# Minibinder substitutions against a hemerythrin domain-containing protein

Target, a hemerythrin domain-containing protein from Betaproteobacteria: MPIQWRPTMSVGNEWIDGDHQQLIFLINTAEMALGPDGDRIALDEALQRLDAYTQEHFAREEQIMKAVCYPRYVEHRASHRSLVERLAALSLQIRASKAGTPSAEEVDQLVGLLRSWLIDHVLKEDLLMKQALQSLPDDFKP

Starting binder: MSKKKIKRLKKIIDHLKNYIKYLEKEKKRYPNNKRRAKRYEQQLKMAREMLRRYERRYRRRRRRRRRRRRRRRR

Here is the predicted structure of the unmutated complex.
């Protein structure tokens, strides 16, 4: 059930693609730590790293979008803020839980959010950037 | 419960080791691309830090379980 990086996920920019591969790794790690037999410290660390890396990644994406005058910059940035907010809120809820193990509902909510993060962000929104990036070198960075 | 948690942590450690091997292989595929090499090194640094911490935690949990099993056998 781990998410696998596939070449069809590439947006044609190696900085963004590398970030997506790292984020997929962190998402998979968090999901592996999440179940009823999961390690709470490993889950907390994976979520903290995922949250921090997501913010760094979005900042890099936004710099690239500005540099190429991406027409959907405002919408895309708003999506980034929504995802950061949703991830932070759910991560905080799970970390504040006194039960020691997330409830079945909390597990389902986090798994759903992490998977929709991949689908909505990478496969829908970031792939739209592919056309804007096609004429640039793979390693373009502003 | 503790036994299952130790097994789950071991699976995460194996996942990290596999990811590190993947990153090392990808870095070698593009030896002349300095930007790509730098990116892979940053990713490797994070994965190796996580691996080191999870391995320490795995060893500590195994020691605690061995102590609890000895105390119950008294």
């Amino acid at each position: 059930m781990p998410i696998q990086w596939r070449p069809t996920m590439s947006v044609g920019n190696e900085w963004i693609d590398g970030d997506h591969q790292q984020l997929i790794f962190l998402i998979n790690t968090a999901e592996m730590a999440l179940g009823p037999d999961g390690d709470r410290i490993a889950l907390d660390e994976a979520l903290q790293r995922l949250d921090a890396y997501t913010q760094e990644h979005f900042a890099r994406e936004e710099q690239i979008m500005k540099a190429v005058c991406y027409p959907r910059y405002v919408e895309h940035r708003a999506s980034h803020r929504s995802l950061v907010e949703r991830l932070a809120a759910l991560s905080l809820q799970i970390r504040a839980s006194k039960a020691g193990t997330p409830s079945a509902e909390e597990v389902d909510q986090l798994v759903g959010l992490l998977r929709s993060w991949l689908i909505d962000h990478v496969l829908k929104e970031d792939l739209l950037m592919k056309q804007a990036l096609q004429s640039l070198p793979d390693d373009f960075k502003p | 419960m503790s036994k299952k948690k130790i097994k789950r942590l071991k699976k995460i450690i194996d996942h990290l080791k596999n990811y590190i091997k993947y990153l090392e292989k990808e870095k070698k595929r593009y030896p002349n691309n300095k930007r790509r090499a730098k990116r892979y090194e940053q990713q490797l640094k994070m994965a190796r830090e996580m691996l080191r911490r999870y391995e320490r935690r795995y060893r500590r949990r195994r020691r605690r379980r061995r102590r609890r099993r000895r105390r119950r056998r008294r």

All structures and changes in binding were computed predictions, not laboratory measurements.

## The second helix and the connecting loop

The first candidate put lysine in place of binder Arg36, methionine in place of Gln43 and leucine in place of Glu49, all in helix 2. Bottom line: poorer predicted binding than the starting design, which remained the current lead. Lys36 kept the salt bridge to target Glu14. However, Met43 lost the hydrogen bond to the target's Gly18 backbone, and Leu49 could not pair with target Arg49. Either polar loss may have contributed.

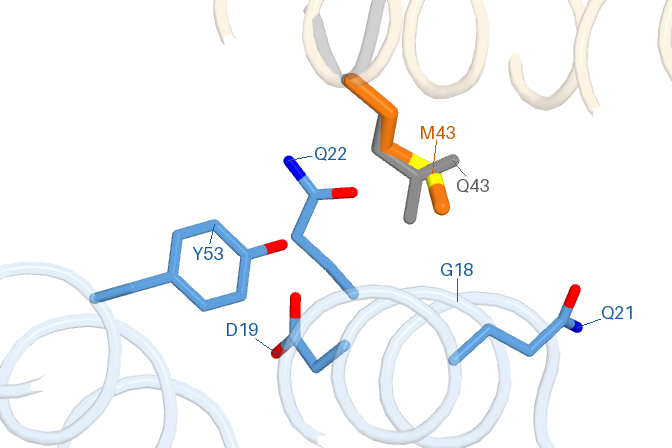
Methionine in place of Gln43 near target Gly18, Gln22 and Tyr53, with the old side chain gray, the new one orange and target residues blue. These views use one predicted model apiece and draw its polar contacts as dashes; a bond that most other predictions lack is treated as absent in the text.

Next evaluated were aspartate in place of binder Arg35, leucine in place of Met46 and serine in place of Arg57. This binder was predicted to bind more weakly than the current lead, and it docked differently. Position 35 left target Trp15 and Asp139, and position 57 lost its salt bridge to target Asp39. Position 46 moved from the target's Gln22, Leu26, Arg49 and Tyr53 to Phe25, Asn28, Thr29 and Met32. No single substitution could be blamed.

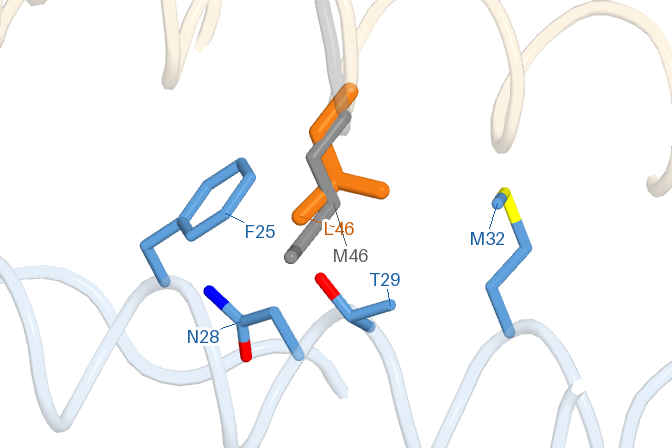
Leucine in place of Met46 near target Phe25, Asn28, Thr29 and Met32, with the old binder laid onto the new pose.

Once the binder had lysine in place of Glu26 and histidine in place of Asn33, predicted affinity was higher, and both were carried forward. In the loop, Asn33 had only grazed target Glu14 and Asp139, whereas His33 hydrogen-bonded to Asp139. Position 26 in helix 1 made no lasting contact either way, though a positive charge may have suited these acidic target residues. Their separate effects were unknown.

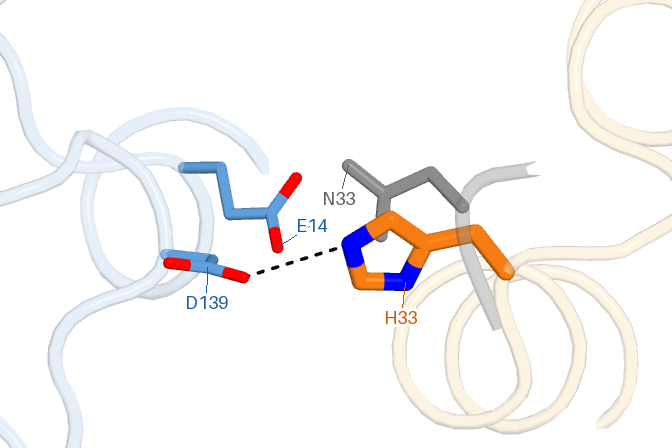
Histidine in place of Asn33, with target Glu14 and Asp139.

Taken alone, leucine in place of binder Gln43 gave a candidate expected to bind far less tightly than the current lead. Leucine still rested against target Gln22 but could not hydrogen-bond to the Gly18 backbone, and binder Met46 lost its packing on target Arg49. As with methionine earlier, a nonpolar side chain seemed a poor match for this polar spot.

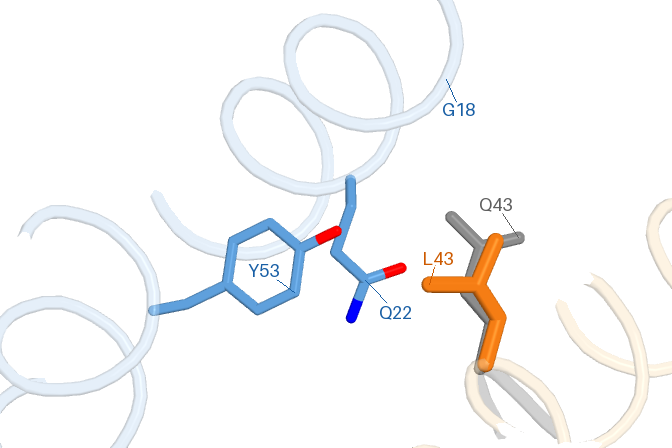
Leucine in place of Gln43, with target Gly18, Gln22 and Tyr53.

With threonine in place of Met50, the binder's modelled hold on the target was far weaker. From helix 2, methionine had spanned target Phe25, Leu26 and Arg49, while the short, branched threonine reached only Phe25. The pose shifted, and binder Lys4, Lys5 and Arg8 lost contacts around target Met32 and Asp37. Methionine's flexible reach probably mattered.

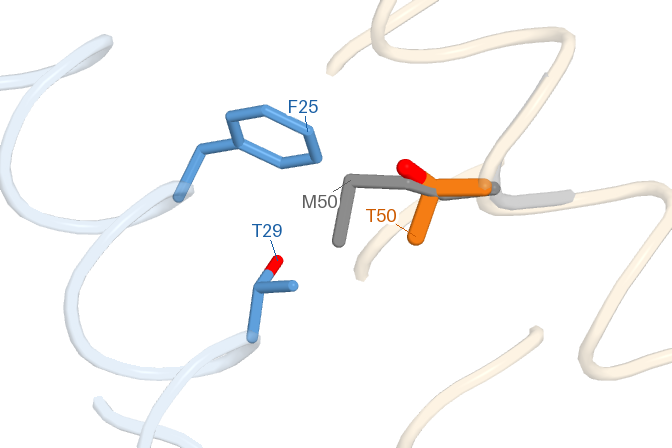
Threonine in place of Met50 near target Phe25 and Thr29, with the old binder laid onto the new pose.

Bottom line on glutamine in place of binder Glu49: far poorer predicted binding. The salt bridge to target Arg49 became a neutral hydrogen bond. Since the two side chains are nearly the same shape, the lost negative charge was the likely cause.

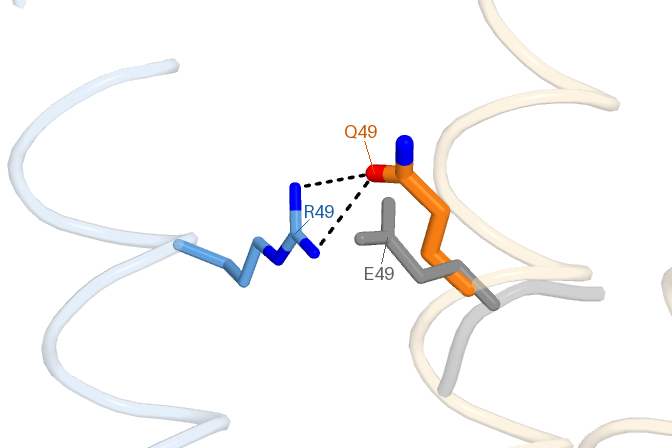
Glutamine in place of Glu49, with target Arg49.

## Contacts along both helices

The next candidate had phenylalanine in place of binder Ile12, serine in place of Tyr19 and lysine in place of Arg35. It was predicted to bind far more weakly than the current lead, in a different pose. In helix 1, the bulkier Phe12 kept target Met32 but traded Ala33 for Phe25. Ser19 lost tyrosine's hydrogen bond to target Gln22 and its packing on Phe25. Lys35 left target Trp15 and sat near the like-charged Arg60. Any of these could have hurt.

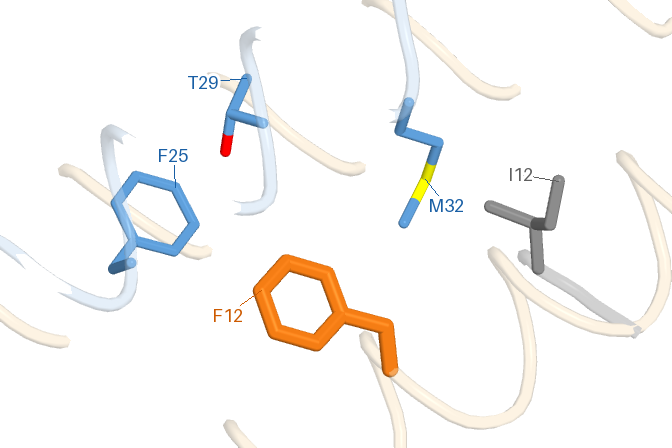
Phenylalanine in place of Ile12 near target Phe25, Thr29 and Met32, with the old binder laid onto the new pose.

Once alanine stood in place of binder Lys5 and asparagine in place of Gln43, computed affinity was far lower. Ala5 no longer reached target Asp37. Asn43 remained polar but hydrogen-bonded to target Gln22 instead of the Gly18 backbone, and the pose shifted. Glutamine's length may have counted as well as its amide, although the alanine clouded that reading.

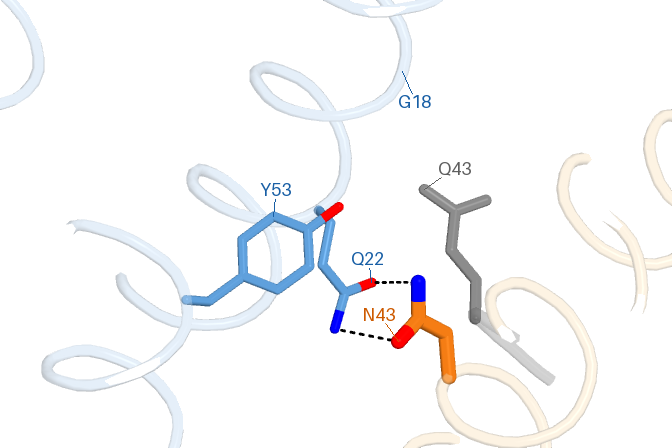
Asparagine in place of Gln43, with target Gly18, Gln22 and Tyr53.

Taken together, asparagine in place of binder Leu9, glycine in place of Arg39 and glutamate in place of Arg57 gave a candidate expected to bind far less tightly. No reliable pose emerged, so new contacts could not be read. Previously, Arg39 had packed on target Trp15, Leu9 had touched target Asp39, and Arg57 had formed a salt bridge with that aspartate. Glutamate might have repelled it, and glycine might have loosened helix 2.

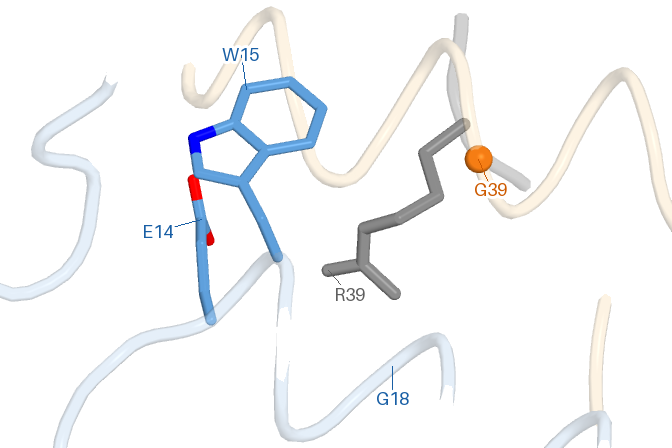
Glycine in place of Arg39 near target Glu14, Trp15 and Gly18, with the variant laid onto the earlier design's pose.

With aspartate in place of Ile12 and leucine in place of Met50, the binder's predicted hold was far weaker. Again the docking was uncertain. Ile12 had covered target Met32 and Ala33, a nonpolar patch likely to disfavor a charge. Leucine, like threonine, may have lacked Met50's reach, but its effect was not isolated.

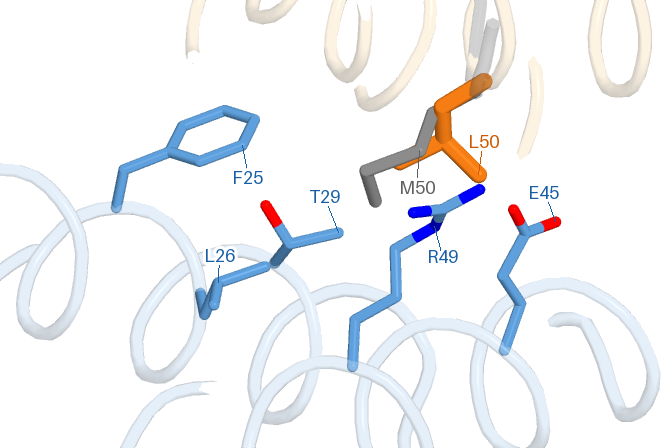
Leucine in place of Met50 near target Phe25, Leu26 and Arg49, with the variant laid onto the earlier design's pose.

Bottom line on methionine in place of binder Glu49 and glutamate in place of Arg53: far poorer predicted binding, with no dependable pose. The old residues had formed salt bridges with target Arg49 and Glu45, respectively. Removing one charge and reversing the other presumably spoiled that match, even though Arg53 had also sat near the like-charged target Arg49.

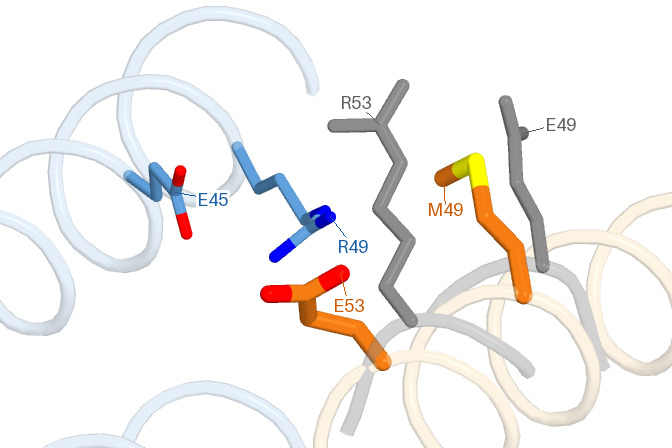
Glutamate in place of Arg53 and methionine in place of Glu49, with target Glu45 and Arg49.

## The first helix and the start of the second

Next evaluated were arginine in place of binder Lys4, tyrosine in place of Arg8 and asparagine in place of Tyr19. This candidate was predicted to bind about as strongly as the current lead, in a different pose, and was not kept. Position 4 left target Asp37, and position 19 left target Gln22 and Phe25. Tyr8 gave up arginine's hydrogen bonds to the target's Met32 and Leu34 backbone, but packed on Met1, Pro2, Asn28 and Met32 and hydrogen-bonded to Glu31, perhaps offsetting the losses.

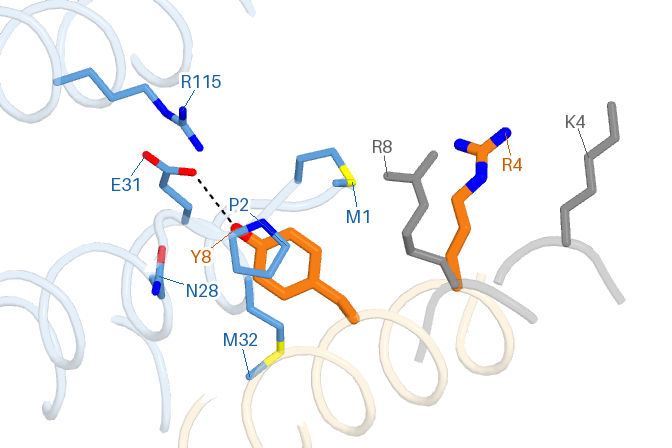
Tyrosine in place of Arg8 and arginine in place of Lys4 near target Met1, Pro2, Asn28, Glu31 and Met32, with the old binder laid onto the new pose.

Once aspartate alone stood in place of binder Arg35, predicted affinity was higher, and this became the current lead. Both residues packed on target Trp15. Elsewhere, binder Arg8 gained target Gly38 and Met50 traded target Phe25 for Glu45, while Gln43's backbone hydrogen bond and Glu49's salt bridge disappeared. These contacts did not explain the gain. The same substitution had been part of a losing trio on the starting design, showing how a group can mask a useful change.

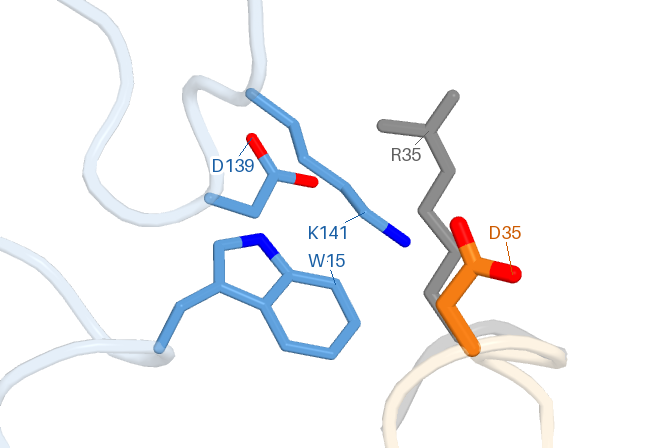
Aspartate in place of Arg35, with target Trp15, Asp139 and Lys141.

As a set, tyrosine in place of binder Leu9, methionine in place of Tyr22 and glutamine in place of Arg61 gave a candidate expected to bind far less tightly than the current lead. Tyr9 gained a hydrogen bond to target Asp39, which leucine had only brushed. However, position 61 lost its salt bridge to that aspartate, position 22 lost its hydrogen bond to target Gln21, and binder Lys4 and Arg8 left target Asp37. The losses apparently dominated.

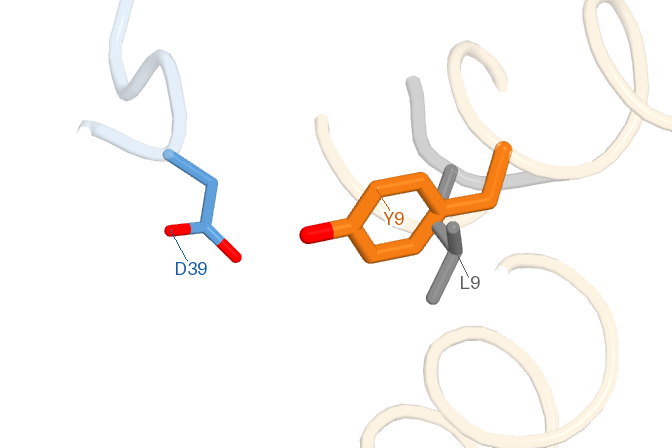
Tyrosine in place of Leu9, with target Asp39.

With methionine in place of Lys11, leucine in place of Ile12 and leucine in place of Arg36, the binder's modelled hold was stronger, and all three were carried forward. The pose shifted. Lys11 had scarcely met target Met32, whereas Met11 packed on Met1 and Pro2. Leu12 kept target Met32 and exchanged Ala33 and Ala42 for Asn28. Leu36 replaced a salt bridge to target Glu14 with packing on Glu14 and Trp15. Better nonpolar coverage plausibly helped, though the credit could not be divided.

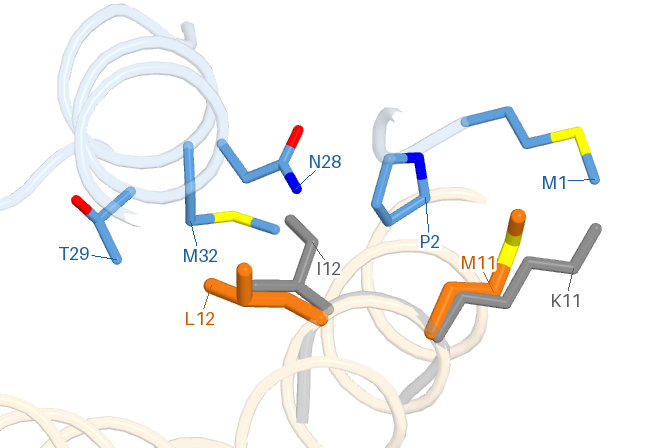
Leucine in place of Ile12 and methionine in place of Lys11 near target Met1, Pro2, Asn28 and Met32, with the old binder laid onto the new pose.

Bottom line on arginine in place of binder Leu9: predicted binding essentially unaffected, so leucine stayed. Packing on target Met32 gave way to a salt bridge with target Asp37, apparently an even trade.

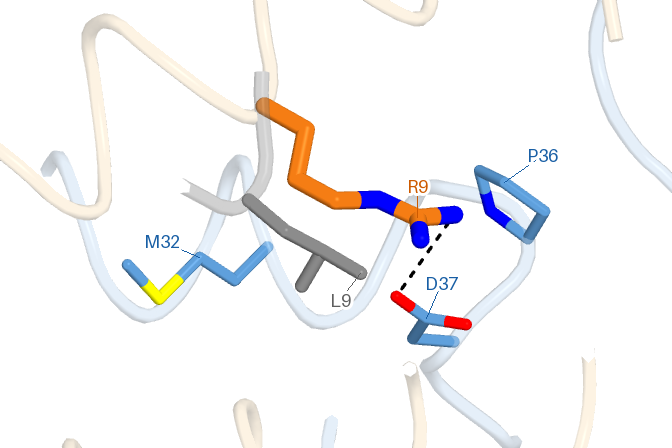
Arginine in place of Leu9, with target Met32, Pro36 and Asp37.

## The surface around target Gln22

Phenylalanine was evaluated in place of binder Tyr19. This candidate was predicted to bind far more weakly than the current lead. The ring still packed on target Gln21 and Phe25, but the hydrogen bonds to Gln22's side chain and backbone were gone. New hydrogen bonds from binder Gln43 did not compensate, suggesting that this pose relied on the tyrosine hydroxyl.

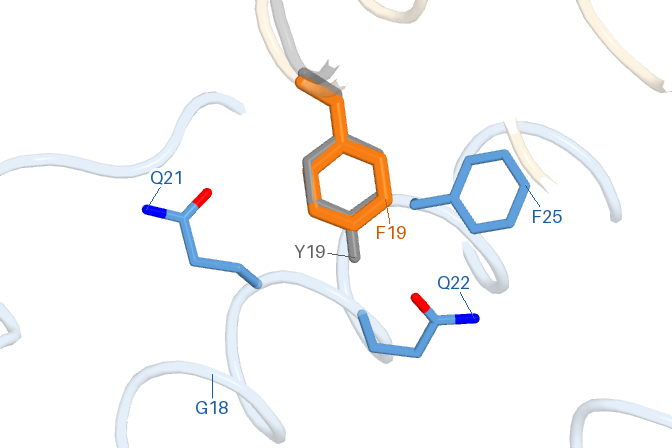
Phenylalanine in place of Tyr19, with target Gly18, Gln21, Gln22 and Phe25.

Once phenylalanine in place of binder Tyr19 was combined with glutamate in place of Met46, computed affinity was far lower than the current lead's. Phe19 again lacked the hydrogen bonds and now also left target Phe25. Glu46 lost methionine's packing on target Phe25 and Arg49 and only grazed Gln22. Because phenylalanine had already been costly alone, glutamate's share was unclear.

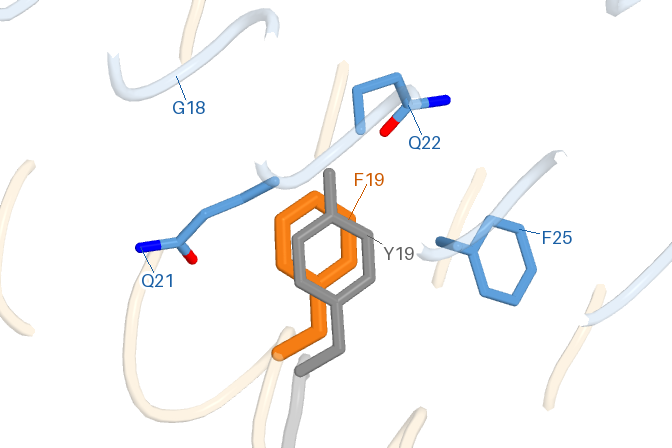
Phenylalanine in place of Tyr19 in the double variant, with target Gly18, Gln21, Gln22 and Phe25.

## The whole interface

The best design carried Met11, Leu12, Lys26, His33, Asp35 and Leu36. It was predicted to bind far better than the start, with a confidently modelled interface.

Final binder: MSKKKIKRLKMLIDHLKNYIKYLEKKKKRYPNHKDLAKRYEQQLKMAREMLRRYERRYRRRRRRRRRRRRRRRR

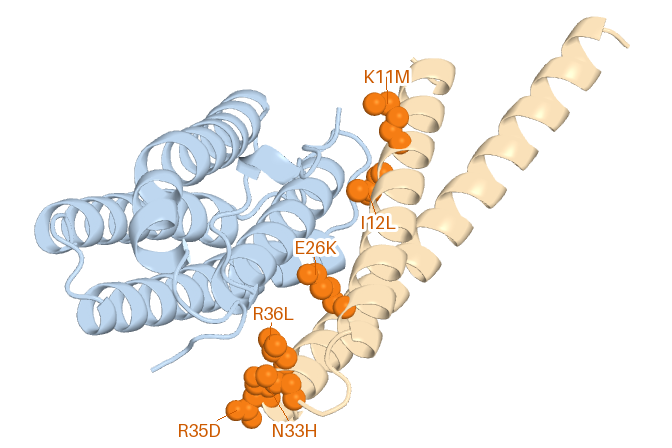
The whole final complex, with the target pale blue, the binder pale orange and side chains that differ from the start as orange spheres.

## What this target wants

The predictions favored nonpolar side chains over the target's exposed hydrophobic patches. Binder Leu16, Met46 and Met50 covered Phe25, while Leu9, Leu12 and Tyr54 covered Met32. Binder Met11 met target Met1 and Pro2, and Leu36 met Trp15. Among single substitutions, the models favored keeping tyrosine at 19, hydrogen-bonded to target Gln22, glutamine at 43 beside it, and long, flexible methionine at 50.

Around that core, the favored design answered the target's acidic residues with positive charges and hydrogen-bond donors. Binder Lys26 paired with Glu14, Arg29 with Asp138, His33 with Asp139, Arg39 with Asp19, Arg53 with Glu45, Arg57 with Asp39 and Arg61 with Asp37. Aspartate at binder position 35 and glutamate at 49 were also preferred, although the latter's salt bridge was absent from the final model. Position 9 tolerated arginine as well as leucine.

The predictions argued against removing the hydroxyl from binder Tyr19 in this pose, making Gln43 nonpolar, shortening Met50 or neutralizing Glu49. Less certainly, because they were tried only in groups, they disfavored acidic residues at binder positions 12, 46, 53 and 57.